User: The binder covers a largely helical surface of a nonstructural protein from unclassified Microviridae, including two neighbouring phenylalanines. How does it sit there?

Target sequence: MLLNAYSLYDQKALTYSPPFYCSAHGQAVRMVMDLANDSNTMVGRHPADFTLYCIGQFDDSVGGLLPAGVREHIADALTLVTAASRDFFGRPEAANYSEPERHPLNPTK

Starting minibinder: SAMSPEERREFERRLQEIIERVEAGGDEPVSEANIAELRRLAQENPAVDPVEIIELVVESPRLRRYKESWVRRRQ

Backbone model:
């Protein structure tokens, strides 16, 4: 079976984490979501600093690592915070998002 | 979840149709009609956590990139 190899890049430390393995991108994203929504982790306290990449595969039938030619960007940890997911699929909770400062009207973002 | 098995199967079928349509678009930008349909599907099925929908959507490289870009523009 091929497992995907993932790493979290910390842009402040300029380091990639030791790899972790999942059979699908959704599983890796779920793990990072748990971190990003947990204020007891560095990812949860600083989600803007971490990026999830797929960096290759591991074949558990032959014990072989297969590096990606180019790291594949999966998600910024900031985009995996629960509020960001809810924002994408609909308007933010209406009462909370009646506040105006989240209106980047014309200006660039 | 309070969703019936029939409702869950229909949700997954519609989600898969949207994903396949988006991935069939080749190099064209992801159509806003497909994004609107995805959002409507999520809004019509509030028993499904948006986080769970992201876990399913992330297997689509085109939807994944669209969502990442969309969120970055709002930071």
């Amino acid at each position: 079976m091929l497992l995907n190899a993932y790493s979290l890049y910390d842009q402040k430390a300029l380091t990639y984490s030791p790899p972790f393995y999942c059979s699908a991108h959704g599983q890796a994203v779920r793990m990072v979501m748990d971190l990003a929504n947990d204020s007891n982790t560095m990812v949860g306290r600083h989600p803007a600093d971490f990026t999830l990449y797929c960096i290759g595969q591991f074949d558990d039938s032959v014990g072989g690592l297969l590096p990606a030619g180019v790291r594949e960007h999966i998600a910024d940890a900031l985009t995996l915070v629960t509020a960001a997911s809810r924002d994408f699929f609909g308007r933010p909770e209406a009462a909370n998002y009646s506040e105006p400062e989240r209106h980047p009207l014309n200006p660039t973002k | 979840s309070a969703m019936s098995p029939e409702e869950r199967r229909e949700f997954e079928r519609r989600l898969q149709e949207i994903i396949e349509r988006v991935e069939a678009g080749g190099d064209e930008p992801v159509s806003e009609a497909n994004i609107a349909e995805l959002r409507r599907l999520a809004q019509e099925n509030p028993a499904v956590d948006p986080v769970e929908i992201i876990e399913l959507v992330v297997e689509s490289p085109r939807l994944r990139r669209y969502k990442e870009s969309w969120v970055r523009r709002r930071q």

Expert: All structures and binding effects here are computed, with nothing measured. Binder L38, R39, A42, I53 and I54 surround target F89, while binder Y66, K67 and W70 meet target F88. The binder's third helix also reaches target H25, V29, R30 and M33, and its fourth lies along target D76 and T79.

User: What do the binder substitutions L38F, E55R and R72K do?

Expert: The predicted effect is strongly negative. Originally, L38 touches target F89, E55 meets target R30, and R72 forms a salt bridge with target D76. The variant cannot be placed reliably, so the cause stays unclear.

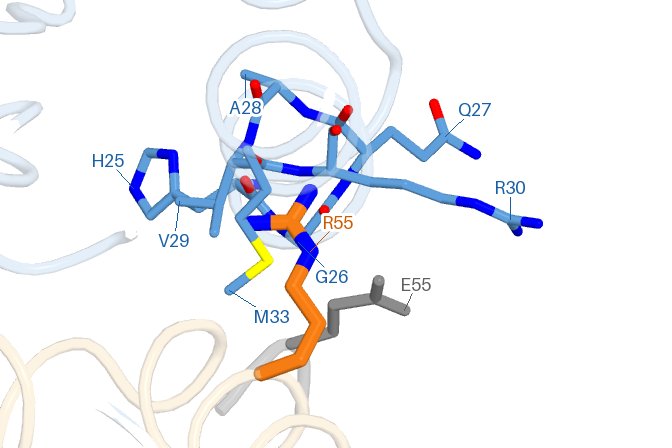
E55R, overlaid on the earlier pose near target H25, V29, R30 and M33, with the old side chain gray, the new one orange and target residues blue. The close-ups each come from a single predicted structure, whose polar contacts are dashed; the text follows the consensus of the predictions, so the two can differ.

User: What about L38V, E59M and R73K?

Expert: They are expected to reduce affinity greatly. Valine shortens a side chain touching target F89, and methionine cannot reproduce E59's hydrogen bonds to the backbone of target H25 and G26. R73 has no stable partner. Either interface change could matter, but no dependable pose emerges.

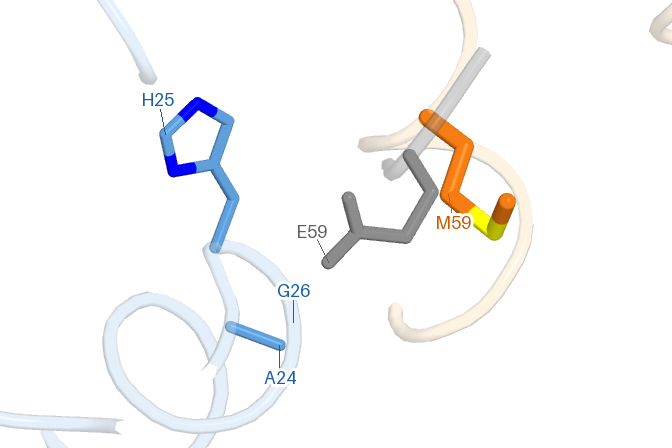
E59M beside target A24, H25 and G26.

User: And V51F with R64L?

Expert: This pair has a negative predicted effect. Position 51 touches target M33 either way, but L64 trades a salt bridge with target E72 and contact with I74 for target V29. The binder shifts, and its E59 loses the bond to target H25. Lost polar pairings may explain the decline.

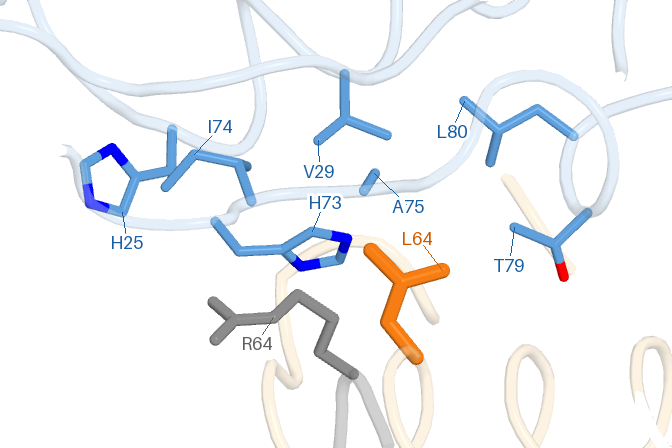
R64L with target V29, H73, I74 and T79.

User: How do A2P, K67Y and S69E fare?

Expert: They are expected to enhance affinity greatly, and this variant becomes the current lead. Like lysine, Y67 bonds to the target's T79 backbone and touches F88. It gives up the bond to T79's side chain, but adds one to the S85 backbone and rests against T79, A84 and S85. Elsewhere, the binder's P46 and V48 backbones bond to target R91 and binder D49 pairs with target R86, while binder Q43 loses its bond to target F89. Positions 2 and 69 make no lasting contact, so tyrosine's ring and hydroxyl are the likeliest explanation, though that substitution is not isolated.

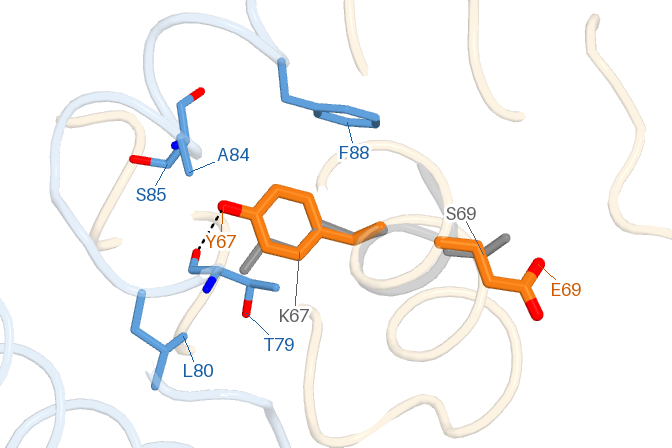
K67Y and S69E with target T79, A84, S85 and F88.

User: On that background, what follows from I54L, E55R and E59Q?

Expert: A large negative effect is predicted. In a shifted pose, L54 leaves target M33 for T79, S85 and F88, keeping F89. R55 moves from target R30 and M33 to V29 and L80. Q59 loses the bonds to target H25 and G26, and the salt bridge to target R86 disappears. The new packing apparently fails to compensate.

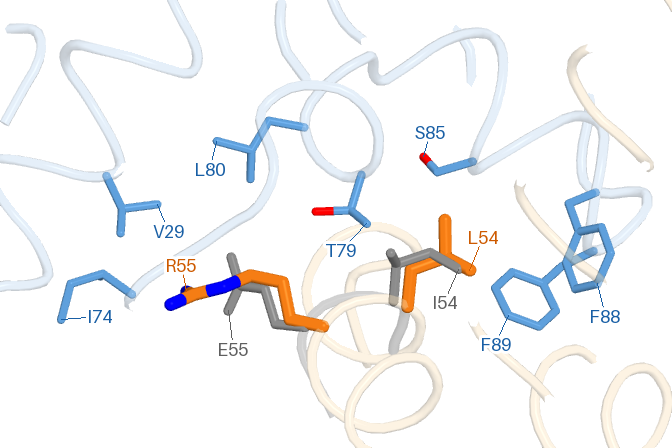
I54L and E55R near target V29, T79, L80 and F88, with the old binder overlaid on the new pose.

User: What happens with Q43W, P50R and Y67S?

Expert: These are expected to reduce affinity sharply. Q43 only grazes target F89, but P50 nestles among target S85, R86, F89 and R91, and Y67 spans target T79 to F88. Replacing a compact proline and removing the aromatic ring plausibly disrupts both patches, although the variant's placement is too uncertain to tell.

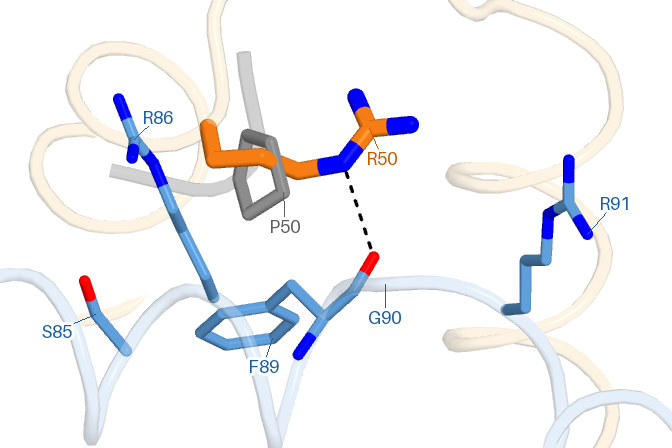
P50R among target S85, R86, F89 and R91.

User: And R39Y, V58I and E68W?

Expert: Their predicted effect is strongly negative. Y39 still touches target F88 and F89 but loses arginine's bond to the F88 backbone. I58 keeps valine's partners. W68 exchanges bonds to target D76 and T79 for one to the I74 backbone. The binder shifts and loses backbone bonds to target R91, suggesting that added bulk poorly replaces these polar links.

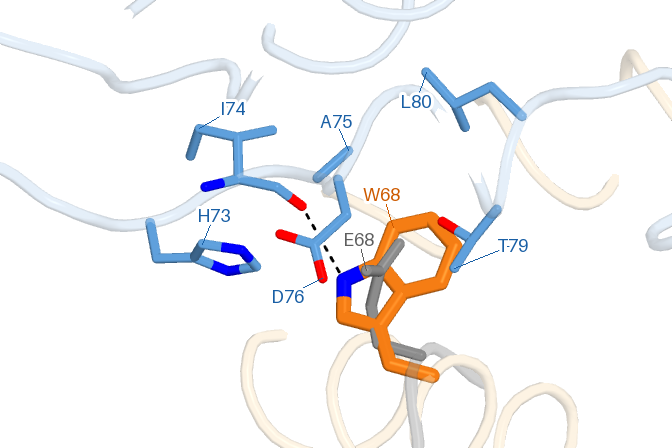
E68W beside target I74, A75, D76 and T79.

User: How about E59H with E68R?

Expert: The pair is expected to reduce affinity. H59 lets go of target H25 and G26. Position 68 leaves the like-charged target D76 and its neighbours, bonding instead to target Q11 and the A48 backbone. Relieving that repulsion seems insufficient in a shifted pose that also loses the salt bridge to target R86.

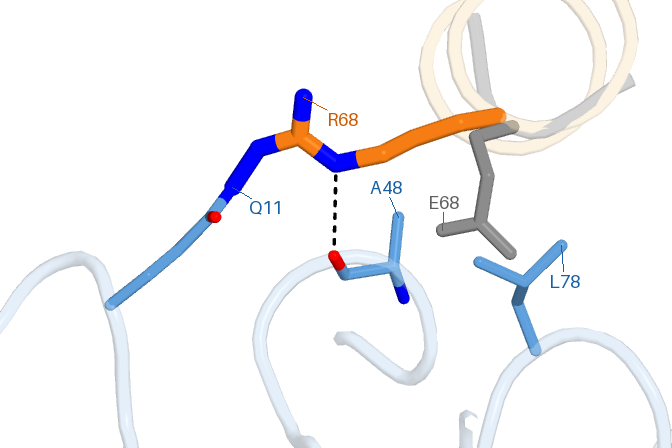
E68R near target Q11, A48 and L78, with the old binder overlaid on the new pose.

User: What do I35Y, R39V and Y67S give?

Expert: The predicted effect is negative and large. I35 only brushes target F88, whereas R39 and Y67 both lie against it and bond to the target backbone. Shortening those two probably strips away that support, but there is no trustworthy pose to confirm it.

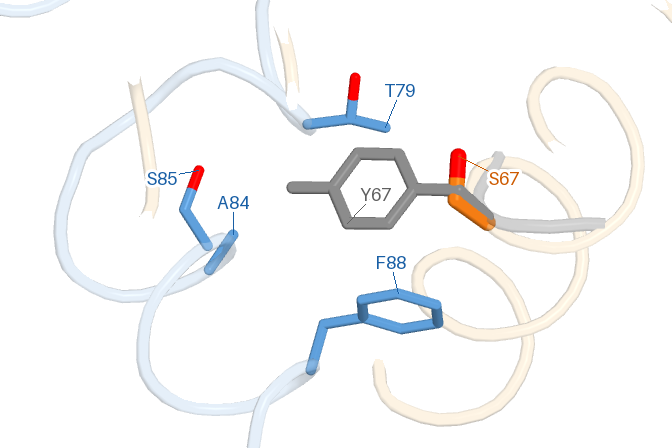
Y67S with target T79, A84, S85 and F88.

User: And P2A, L56R and Y67K?

Expert: Together they are expected to reduce affinity substantially. Positions 2 and 56 have no consistent target partner. K67 bonds to target T79 and touches F88, but lacks tyrosine's contacts with A84 and S85, and the salt bridge to target R86 goes too. This supports a role for Y67 and suggests that the retained binder E69 is not enough.

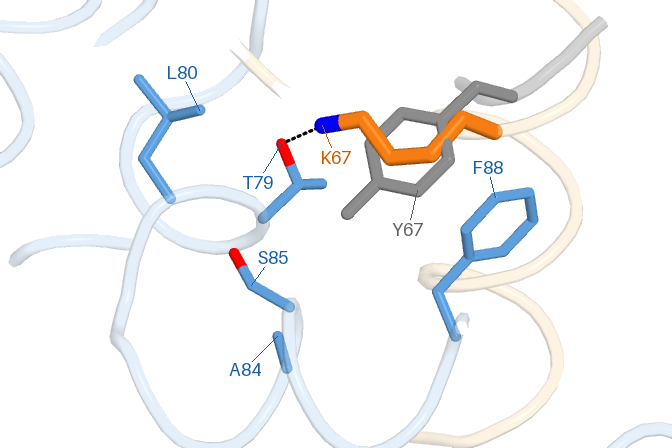
Y67K beside target T79, A84, S85 and F88.

User: What about D49E with E55R?

Expert: Here the predicted effect is negative. E49 preserves the salt bridge to target R86. R55 keeps target M33 and pairs with D34, but brings positive charge close to target R30. Binder E59 now pairs with that arginine, and the hold on target H25 is lost. Repulsion and that loss may outweigh the new bridges.

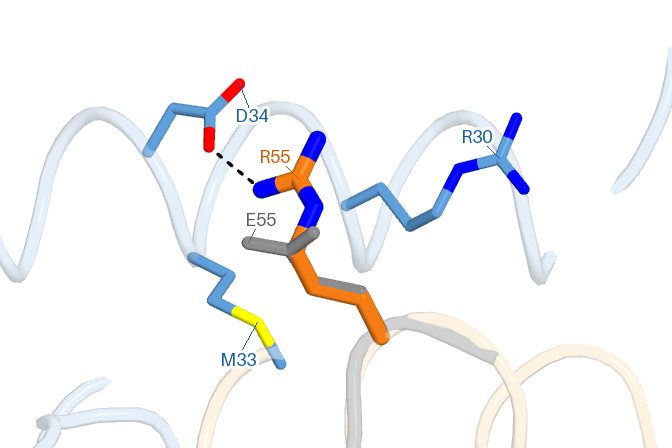
E55R near target R30, M33 and D34, with the old binder overlaid on the new pose.

User: How do R39I, W70V and R74F compare with the current lead?

Expert: They are expected to reduce affinity greatly. I39 keeps target F89 but loses both packing and a backbone bond at F88, and V70 keeps target F88 but loses D87. Position 74, previously free, reaches target R91 as the pose shifts. Thinner coverage of target D87 and F88 is a plausible cause.

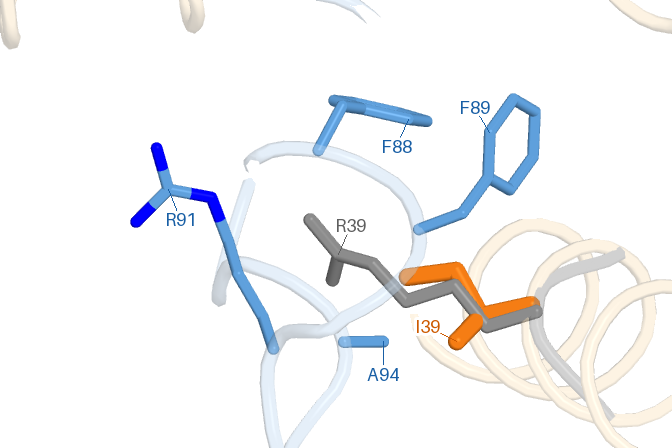
R39I near target F88, F89 and R91, with the old binder overlaid on the new pose.

User: And E55Q with R65E?

Expert: The predicted effect is positive, making this variant the current lead. Position 55, now neutral, moves from target R30 and M33 to T79, while position 65 has no regular contact before or after. The binder shifts: its I54 gains target T79 and F88, and its Q43 regains the bond to target F89, although the salt bridge to target R86 is lost. The repacking may help, but similar contacts arise in the E59H and E68R variant, so they do not fully explain the gain. Neither substitution can be credited alone.

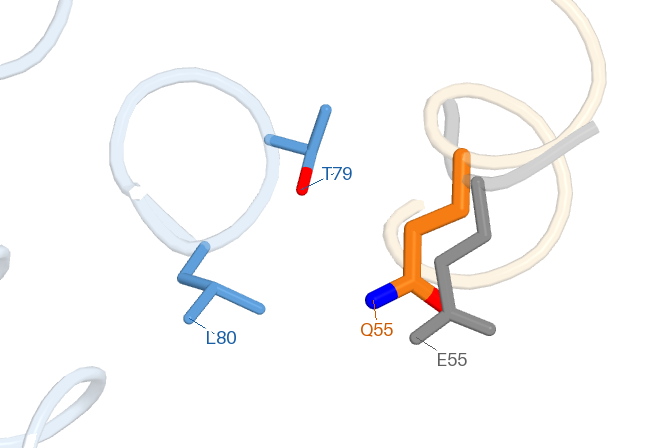
E55Q near target T79 and L80, with the old binder overlaid on the new pose.

User: From there, what do N34D, Q55L and V58I do?

Expert: They are expected to reduce affinity. Position 34 stays out of steady contact. Positions 55 and 58 both leave target T79, with L55 meeting target M33 and I58 merely skimming target A75 and L80. The shift also draws binder I54 off target T79 and F88, which may be the main cost.

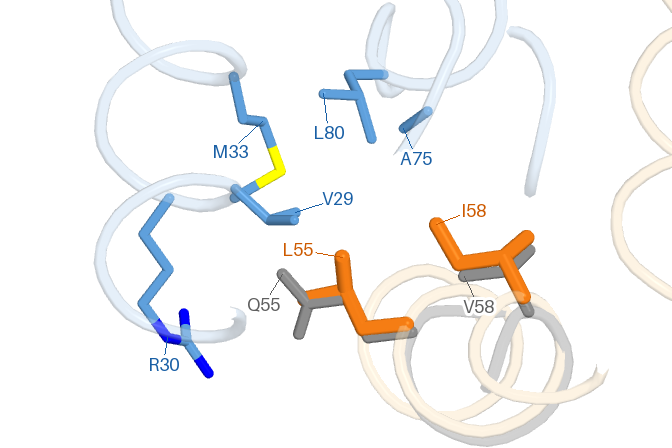
Q55L and V58I near target M33, A75 and L80, with the old binder overlaid on the new pose.

User: What about R64Y and R74V?

Expert: A strongly negative effect is predicted. In the current lead, R64 forms a salt bridge with target D76, and R74 forms one with target D87. In the shifted variant, Y64 touches target A75 and bonds to T79, while V74 disengages. Losing both charge pairs probably matters, even though the bridge to target R86 returns.

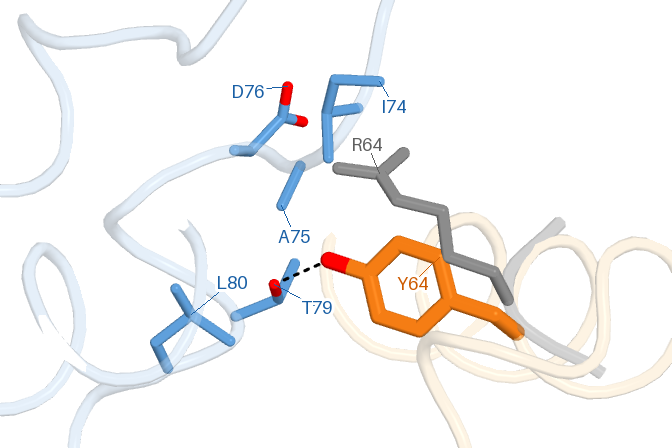
R64Y near target A75, D76 and T79, with the old binder overlaid on the new pose.

User: And V58F with Y67F?

Expert: This pair is expected to reduce affinity sharply. Position 58 moves from target T79 to A75. F67 lies against target T79, A84, S85 and F88 but has no hydroxyl to bond with the S85 backbone. Binder I54 also loses target F88. The missing bond, the bulk at 58, or both could be responsible.

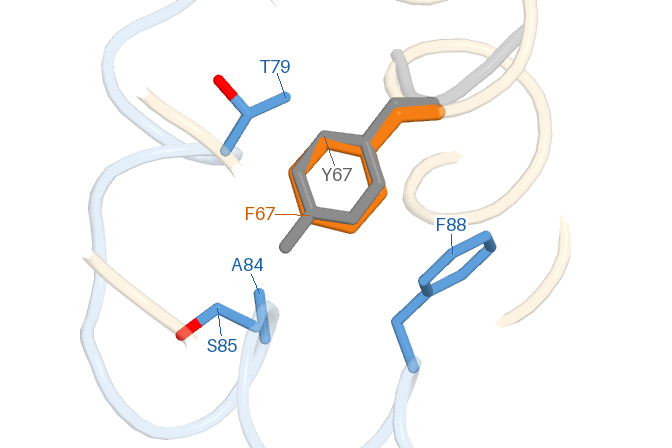
Y67F near target T79, A84, S85 and F88, with the old binder overlaid on the new pose.

User: How do Q43R, V51F and I54N fare?

Expert: Their predicted effect is strongly negative. R43 loses the bond to target F89, while F51 adds target M33 and S85 to its contact with T82. N54 bonds to target S85 but no longer touches F88. A polar amide is probably a poor replacement for isoleucine beside the phenylalanines.

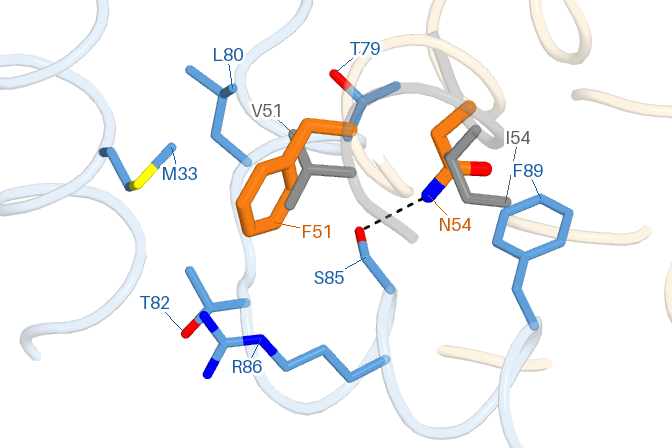
V51F and I54N with target M33, T79, T82, S85 and F89.

User: What happens with Q43V, Y67T and R74K?

Expert: They are expected to reduce affinity greatly. V43 loses the bond to target F89, T67 keeps target F88 but loses L78 and S85, and K74 fails to maintain the bridge to target D87 despite its charge. The pose shifts, and backbone bonds to target R91 are lost. The shorter side chains may lack the necessary reach.

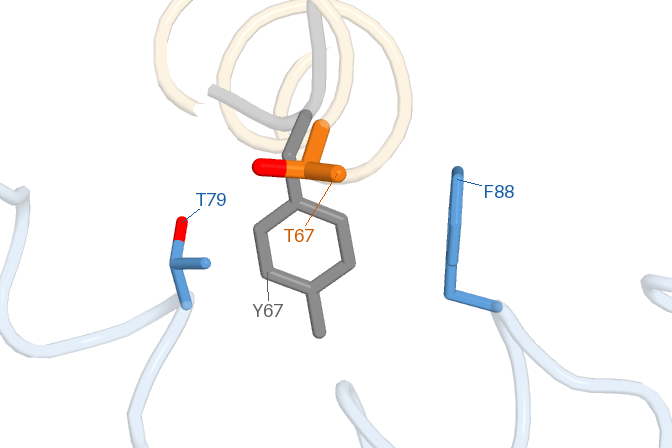
Y67T near target T79 and F88, with the old binder overlaid on the new pose.

User: Which design comes out best overall?

Expert: The one carrying A2P, E55Q, R65E, K67Y and S69E, which together are expected to enhance affinity greatly over the start. Its interface is predicted with confidence.

Final sequence: SPMSPEERREFERRLQEIIERVEAGGDEPVSEANIAELRRLAQENPAVDPVEIIQLVVESPRLREYYEEWVRRRQ

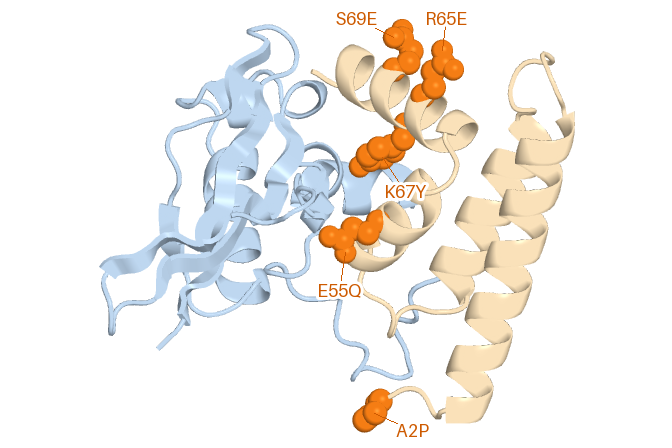
The whole final complex, with the target pale blue, the binder pale orange and side chains that differ from the start as orange spheres.

User: What does this target want from a binder?

Expert: The predictions favor enclosing target F88 and F89 with nonpolar and aromatic side chains, here binder I35, L38, A42, I53, I54, Y66 and W70. At binder position 67 they favor tyrosine, which combines packing with a bond to the target's S85 backbone. Binder R39 and Q43 bond to the phenylalanines' backbone, and compact binder P50 sits against target R91 beside further backbone bonds. Binder Q55 and V58 cover target T79, while arginines at binder positions 64 and 74 pair with target D76 and D87.

The predictions disfavor variants that replace binder Y67 or R39, put arginine at 55, enlarge 58, make 54 polar or remove those salt bridges. Because the substitutions always come in groups, each of these preferences remains an inference.